Q: The target is a saccharopine dehydrogenase NADP binding domain-containing protein from Araneoidea, possibly a single domain of it: MREFDIIIFGASGLTGRYAIEELSHCVNKPPGIKWAIAGRNIEKLKSALTSVQEYLPQGIDIRNIPIIKADTQDPSSVHKMCKRTRLLLNCVGPIFHSDFDSKMMYDDVIK

The starting nanobody, numbered sequentially along its chain, is: EVQLVESGGGLVQAGGSLRLSCAASGSDSITLLWGWYRQAPGKQRVVVASIVLFRFKSYSNSVKGRFTISRDNAKNTVYLQMNSLKPEDTAVYYCWLLLLGEPDYWGQGTQVTVSS

Structure prediction before any mutation:
């Protein structure tokens, strides 16, 4: 069983903040989502959580969501991050979504 | 128990279009990912297109600009609009659903054949 259901990679940017907000509305639904945010700049990731928290309804708290350092310039960091989650939502780069090879995103499901 | 019902496959001439549909039933769990894989003869199953959550779409490079994935939440259905079809798109296409707190679900597959 993977540690996380989903990791939002590149979470400090505009697309990533939208993903954080969308996923935050699921945190109180059973059985409980296990998620994290990831990127190369920890302080920007913390700022993204704080910013989104201000717009969330009472009863939703994302302040303790795990933060993972991972950088596309360090492939080992990306590989380790992908092994910890069922699904990676890639928000890094100029495109809204990018296609990961199936080994990195879906290693246990797809080949 | 989730059931996936795929439809819309068939035989089409190169340059033509098809629209695949996959309707899901049997779960109220949060959908993490809904998408399409394909498997050509003698090859492994590969991703074609996906939607993460409600709106975060991804496409393989081979289909970008030609295929469009969309989701109708009221009908609990995902679609793959396939335009400008090529013989290389010939494959069995599988609907794929990843739900929170449940195993992955796969459709039975629908054959798409593109003649030159």
């Amino acid at each position: 069983m993977r540690e996380f259901d989903i990791i939002i990679f590149g979470a400090s940017g505009l697309t990533g903040r939208y993903a954080i907000e969308e996923l935050s509305h699921c945190v109180n639904k059973p059985p409980g989502i296990k998620w994290a945010i990831a990127g190369r700049n920890i302080e920007k990731l913390k700022s993204a959580l704080t910013s989104v928290q201000e717009y969330l309804p009472q009863g939703i708290d994302i302040r303790n969501i795990p933060i993972i350092k991972a950088d596309t310039q360090d492939p080992s960091s990306v590989h380790k991050m992908c092994k910890r989650t069922r699904l990676l939502l890639n928000c890094v780069g100029p495109i809204f979504h990018s296609d990961f090879d199936s080994k990195m995103m879906y290693d246990d499901v797809i080949k | 128990e989730v059931q996936l019902v795929e439809s819309g496959g068939g035989l089409v001439q190169a340059g033509g279009s098809l629209r695949l549909s996959c309707a899901a039933s049997g779960s109220d769990s949060i959908t993490l990912l809904w998408g399409w894989y394909r498997q050509a003869p003698g090859k492994q199953r590969v991703v074609v297109a996906s939607i993460v959550l409600f709106r975060f779409k991804s496409y393989s490079n081979s289909v970008k600009g030609r295929f469009t994935i969309s989701r109708d939440n009221a009908k609990n259905t995902v679609y793959l609009q396939m335009n400008s079809l090529k013989p290389e798109d010939t494959a069995v296409y599988y609907c794929w659903l990843l739900l929170l707190g449940e195993p992955d679900y796969w459709g039975q597959g629908t054959q798409v054949t593109v003649s030159s």

A: None of these binders has been made or tested, and all structures and binding effects are predictions.

Q: What do K57H in CDR2 and L99E in CDR3 do together?

A: The predicted effect is negative. Position 57 has no steady target contact either way, and binder E99 keeps the backbone hydrogen bond to target R86. However, binder V52 and L98 both lose their packing on target L87, which may explain the decline. Neither swap can be blamed alone.

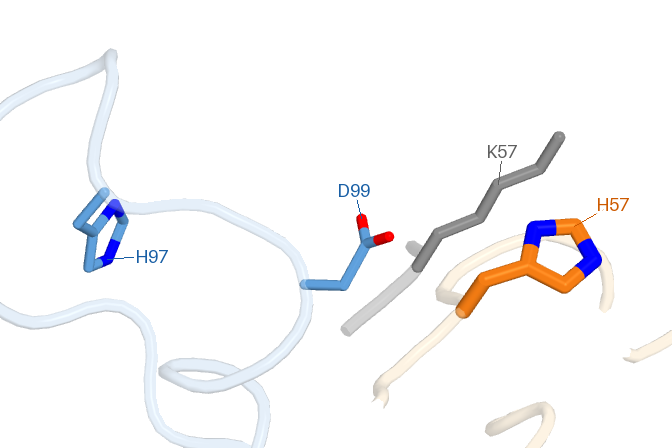
K57H near target H97 and D99, with the old side chain gray, the new one orange and target residues blue. Here and below, any dashes link polar atoms that lie close in one sampled model; the text goes by what most predictions agree on, which may be fewer bonds.

Q: What about L33W, in CDR1?

A: Its predicted effect is negative. The leucine packs on target L87 and Y106, while tryptophan keeps only L87. The pose shifts, and binder W96 also leaves Y106, suggesting that the large ring is hard to accommodate.

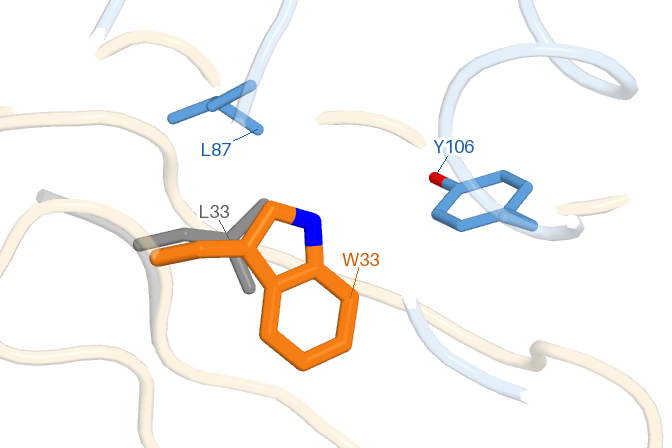
L33W with target L87 and Y106.

Q: How does a design with L53R and S58A, both in CDR2, fare?

A: The predicted effect is strongly negative, and the binder cannot be placed with confidence. Originally binder L53 rests against target E22 and L23, while S58 only grazes the target. Putting a charge into that packed spot is a plausible cause, though the swaps are not separated.

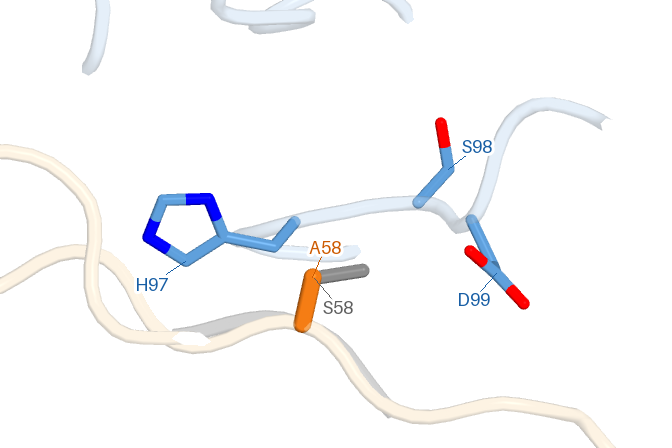
S58A, laid onto the earlier design's pose, with target H97, S98 and D99.

Q: And Y59F, further along CDR2?

A: The predicted effect is neutral. The tyrosine only brushes target D99, and phenylalanine makes no steady contact, so the hydroxyl seems to matter little. Binder Y37 gains packing on target Y106, without evident benefit.

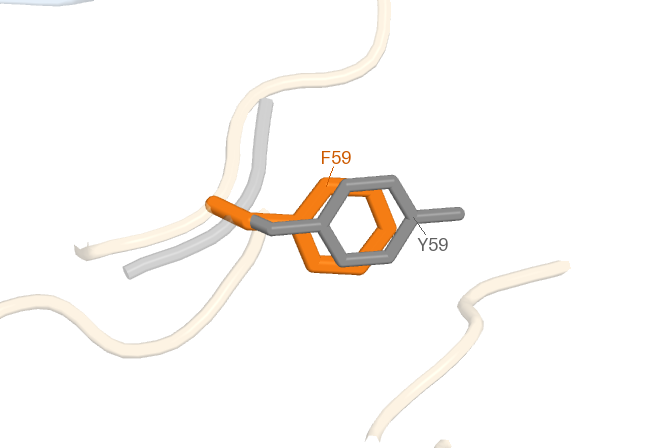
Y59F, with no target residue close enough to be drawn.

Q: What happens with R55G in CDR2?

A: Predicted binding hardly changes. The salt bridge to target E22 disappears and the pose shifts. Binder I30 and V52 lose packing, but binder L32, L53 and F54 gain it on target I33, C26 and A19, respectively, which may compensate.

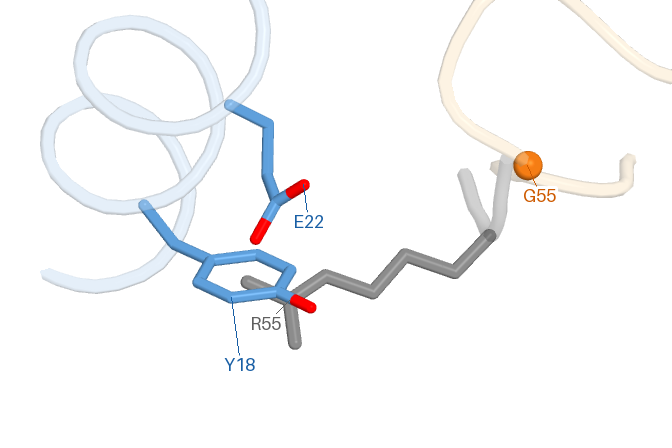
R55G with target Y18 and E22.

Q: Does L98K in CDR3 change anything?

A: On balance, the predicted effect is neutral. The leucine packs on target R86 and L87. Lysine forms salt bridges with target D99 and D101, but brings a like charge near R86. In the shifted pose, the binder's framework gains packing on target M104 while CDR3 loses its backbone hydrogen bonds to R86, apparently an even trade.

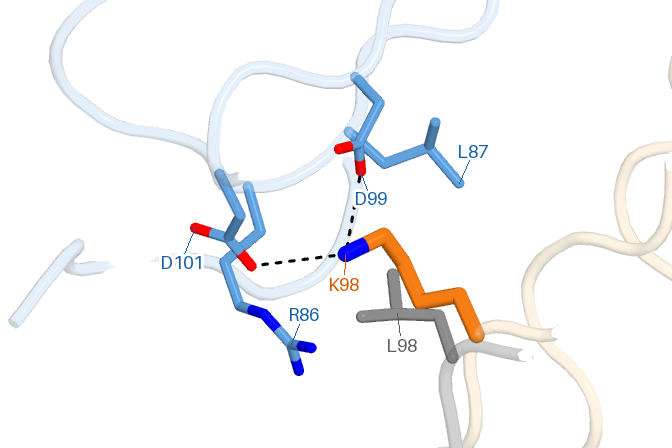
L98K with target R86, L87, D99 and D101.

Q: What about its neighbor, L99R?

A: This too is predicted to be neutral. The leucine's backbone hydrogen-bonds to target R86, whereas the arginine scarcely reaches it. As the pose moves, binder W96 leaves target Y106 and binder V47 meets target H97. The starting sequence remains the best design so far.

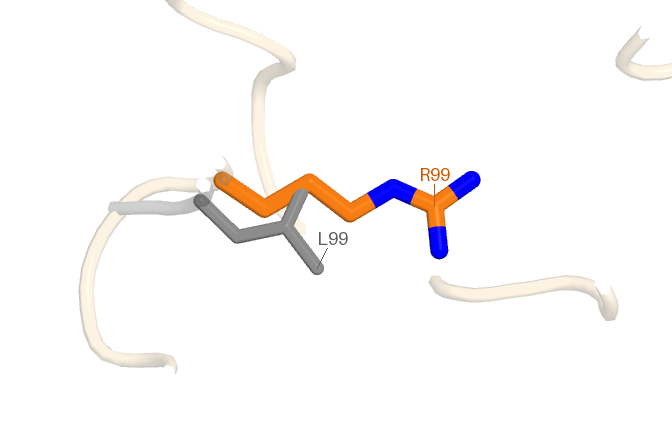
L99R, with no target residue close enough to be drawn.

Q: What comes of F54K with S58R in CDR2?

A: The predicted effect is positive, and both carry forward into the best design so far. Binder K54 keeps the backbone hydrogen bond to target E22 and adds packing against it, a natural fit for a basic side chain beside an acid. Binder S58 only skims target S98 and D99, but the longer arginine hydrogen-bonds to the backbone of target N90. The pose shifts and binder L98 leaves target L87. Either swap could account for the gain.

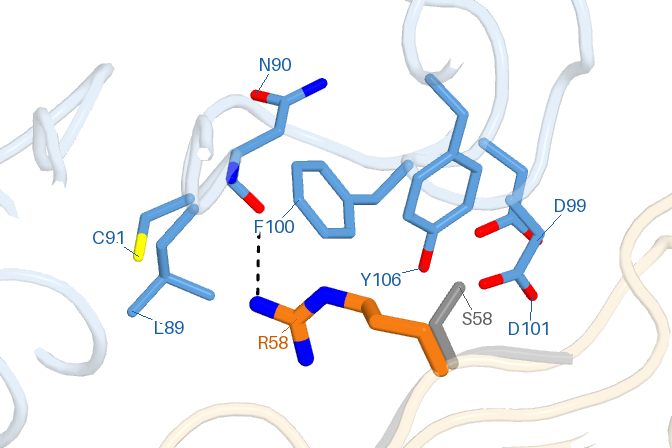
S58R with target L89, N90, C91, D99 and F100.

Q: On that background, what do L33D in CDR1 and D104L in CDR3 do?

A: Their combined predicted effect is neutral. Binder D33 still packs on target L87 and now meets target Y106 through a hydrogen bond. Position 104 trades its salt bridge with target R86 for packing on target V109. The pose shifts, and binder R58 gains a hydrogen bond to the target's L88 backbone while binder K54 loses target E22. Gains and losses seem to cancel.

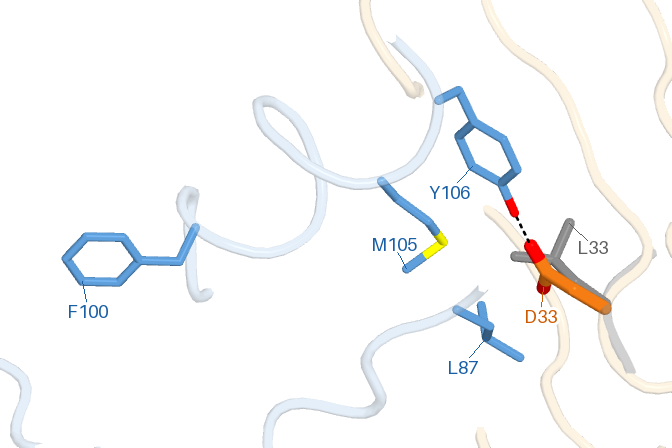
L33D with target L87, F100, M105 and Y106.

Q: How about L100Y in CDR3?

A: A large negative effect is predicted. The leucine nestles against target D5, P31 and I33. Tyrosine keeps these and adds packing and a hydrogen bond at the target's G32 backbone. Yet the pose shifts, separating binder I30 from target K29 and binder W96 from target Y106. The ring may make its local gains at the expense of the overall fit.

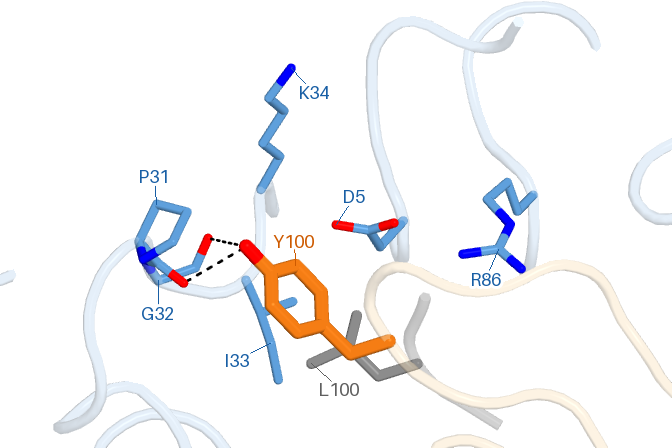
L100Y with target D5, P31, G32 and I33.

Q: What does pairing S50E with R58Q in CDR2 do?

A: The predicted effect is close to nil. Binder S50 hydrogen-bonds to target Y106, whereas glutamate finds no steady partner. Glutamine at 58 gives up the target's N90 backbone and packs on target D101. With the pose shifted, binder L33 and W96 leave Y106 while L98 regains target L87. The N90 bond therefore looks replaceable.

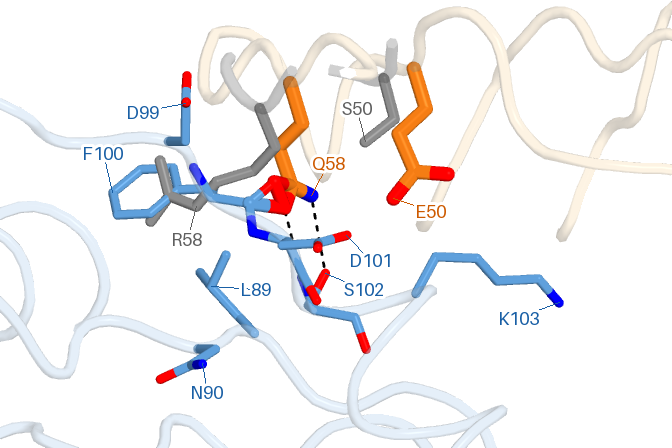
R58Q and S50E with target N90, D99, F100 and D101.

Q: And R55E in CDR2 with G101P in CDR3?

A: Here the predicted effect is strongly negative. Position 55 loses its salt bridge to target E22, instead packing on and hydrogen-bonding to target Y18. Binder P101 gains a backbone hydrogen bond to target R86, which the glycine only grazes, but binder L99 loses its own. The pose shifts, and binder L33 and W96 leave target Y106. Since R55G is tolerated, repulsion from E22 or proline's constraint on the loop is a likelier cause than the missing bridge.

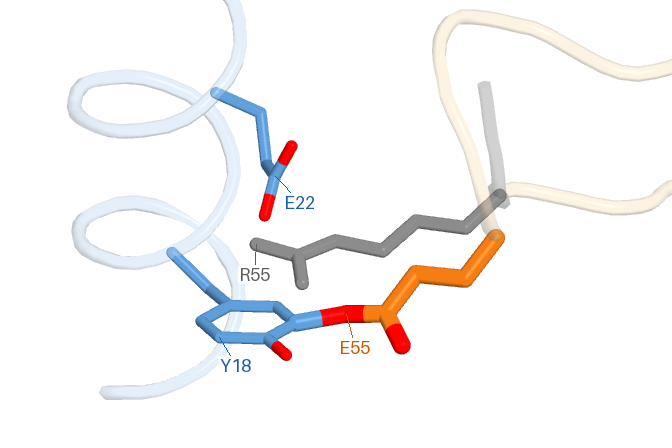
R55E with target Y18 and E22.

Q: What does L33A do in CDR1?

A: It has a positive predicted effect and joins the best design so far. Alanine keeps target L87 but gives up Y106, and in the shifted pose binder L98 regains L87. Binder W96 leaves Y106, as it does with L33W, so that loss cannot explain the opposite outcomes. A small side chain may simply let the binder settle better around L87.

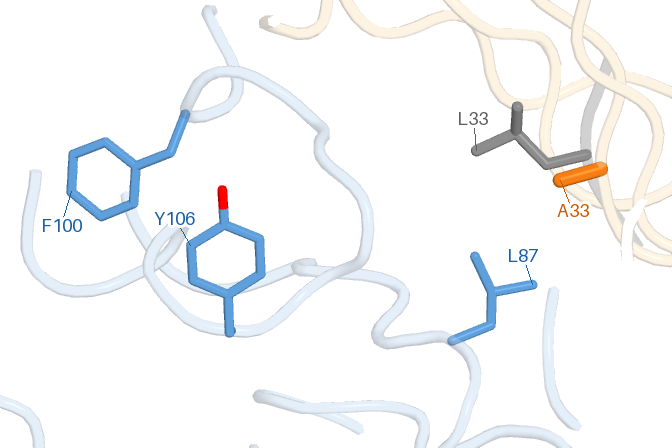
L33A with target L87, F100 and Y106.

Q: What about R55F in CDR2?

A: The effect is predicted to be negative. Phenylalanine packs on target E22 in place of the salt bridge. The pose moves, with binder L53 losing target E22 and L23 and binder I30 losing target K29. Glycine also lacks the bridge, so the ring's disturbance of neighboring packing is the more likely problem.

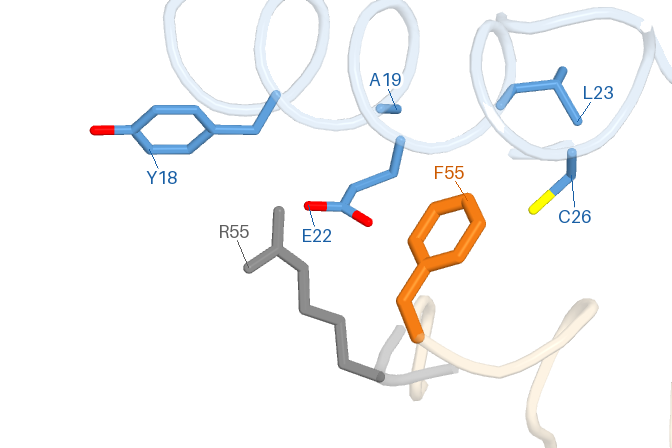
R55F with target Y18, A19, E22, L23 and C26.

Q: How do R58S in CDR2 and G101N in CDR3 fare?

A: Together they give a negative predicted effect. Serine packs on target P94 and no longer bonds to the target's N90 backbone. Position 101 stays at the fringe of target P31 and R86, and binder I30 loses target K29. Shortening residue 58 may hurt, but so might replacing a flexible glycine.

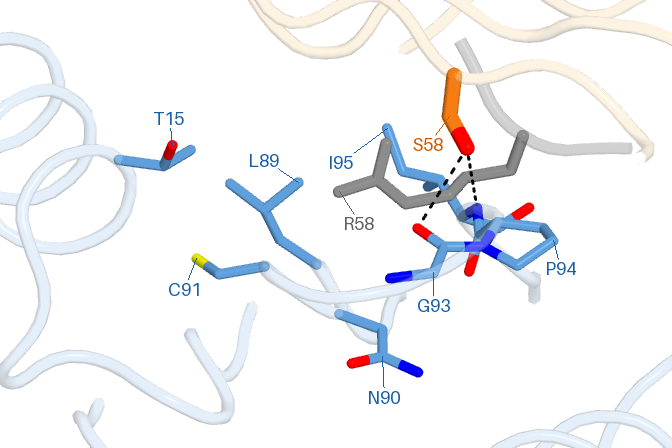
R58S with target L89, N90, C91 and P94.

Q: What happens with I30L and L32Y in CDR1?

A: The predicted effect is negative. Position 30 moves from target C26 and K29 to target I33. Binder L32 makes only glancing contacts, whereas tyrosine packs on target D5, I33 and L87 and hydrogen-bonds to the D5 backbone. These additions may not make up for leaving C26 and K29, though the cause is unclear.

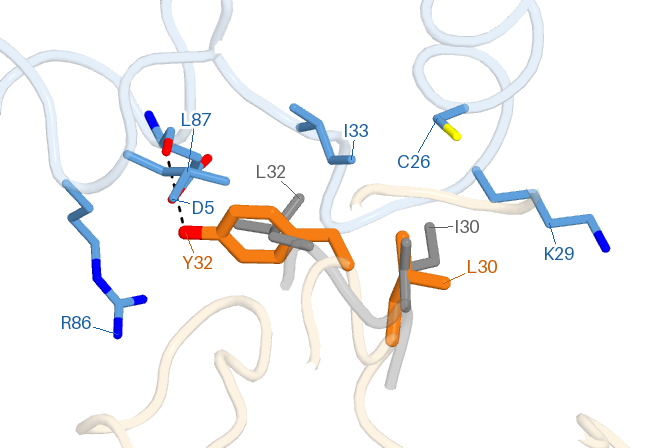
L32Y and I30L with target D5, C26, K29, I33 and L87.

Q: And S50G in CDR2 with L98M in CDR3?

A: The predicted effect is positive, so both enter the best design so far. Binder S50 has no steady contact by this stage, and neither does glycine. Methionine packs on target R86 and L87 just as leucine does. The pose shifts, perhaps helped by methionine's flexibility or the room glycine leaves, but the contacts do not explain the gain.

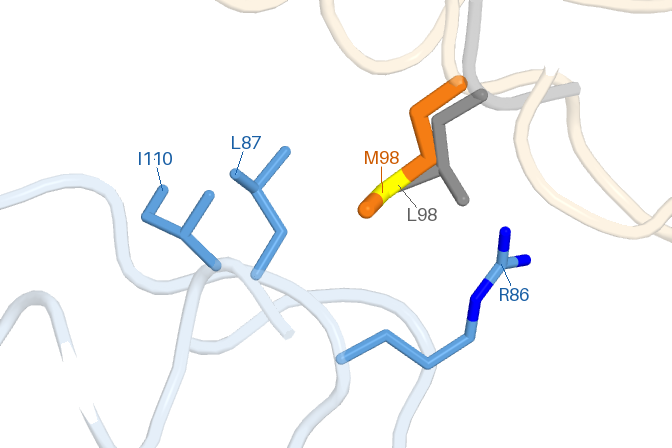
L98M with target R86, L87 and I110.

Q: What do K54L and R58K do in CDR2?

A: For this pair the predicted effect is negative. Leucine keeps the packing and backbone hydrogen bond at target E22, but removes the positive charge beside it. Lysine at 58 keeps the bond to the target's N90 backbone, but loses the packing that arginine now makes on target F100. The pose shifts, and either loss could matter.

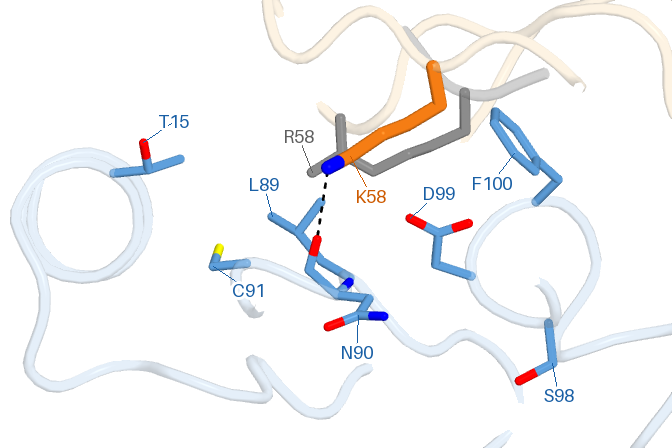
R58K with target L89, N90, C91 and F100.

Q: What about K54R?

A: It is predicted to make little difference and is not kept. Arginine makes the same packing and backbone hydrogen bond at target E22, suggesting that either basic residue suits the site. Elsewhere, binder R58 gains target L89 and binder L53 loses target I6.

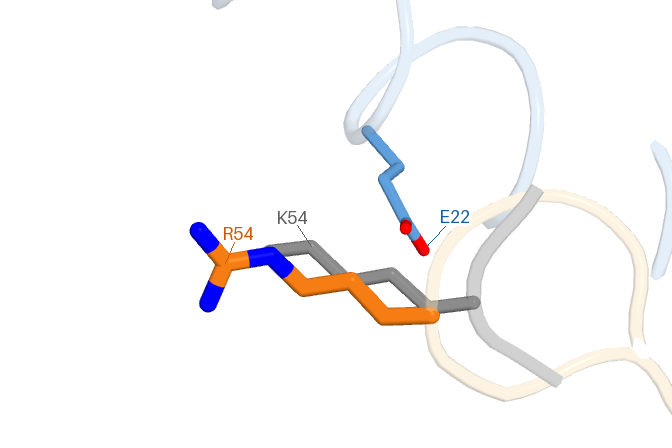
K54R with target E22.

Q: Which design is best overall?

A: The one carrying L33A, S50G, F54K, S58R and L98M. Its modelled interface is confident, and its predicted effect relative to the start is strongly positive: EVQLVESGGGLVQAGGSLRLSCAASGSDSITLAWGWYRQAPGKQRVVVAGIVLKRFKRYSNSVKGRFTISRDNAKNTVYLQMNSLKPEDTAVYYCWLMLLGEPDYWGQGTQVTVSS

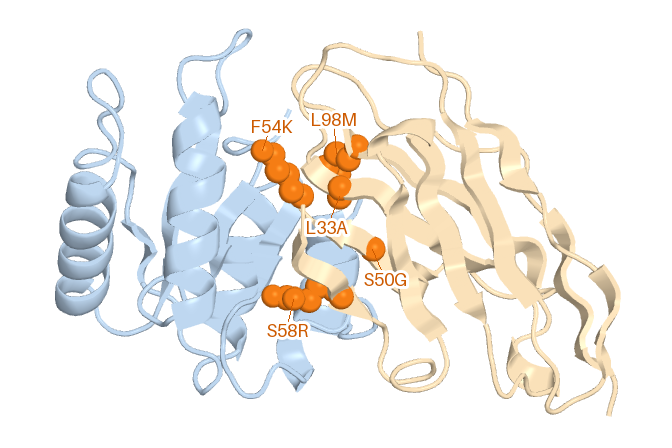
The final complex, with the target pale blue, the binder pale orange and side chains that differ from the start as orange spheres.

Q: What does this target want from a binder?

A: The predictions favor nonpolar packing on its helices and strands, edged by polar contacts. In CDR2, binder V52 rests on target L89, L53 on I6, E22 and L23, and F56 on T15, Y18, A19 and L89. Lysine or arginine suits binder position 54 beside target E22. Binder R55 forms a salt bridge there, although glycine is tolerated. Arginine at 58 reaches target N90 and F100, with its benefit seen only alongside another swap.

Around target L87, the predictions favor a small residue at binder 33, with methionine at 98 and glycine at 50 supported as a pair. CDR3 holds target R86 through the backbones of binder L99 and E102 and a salt bridge from D104. Binder I30 covers target C26 and K29, and the leucine at binder 100 fits against target D5, P31 and I33.

They disfavor aromatic replacements at binder 33, 55 and especially 100. L53R, R55E and G101P also call for caution, though each appears only in a pair. Extra local contacts are no guarantee of better predicted binding, particularly when existing packing is lost.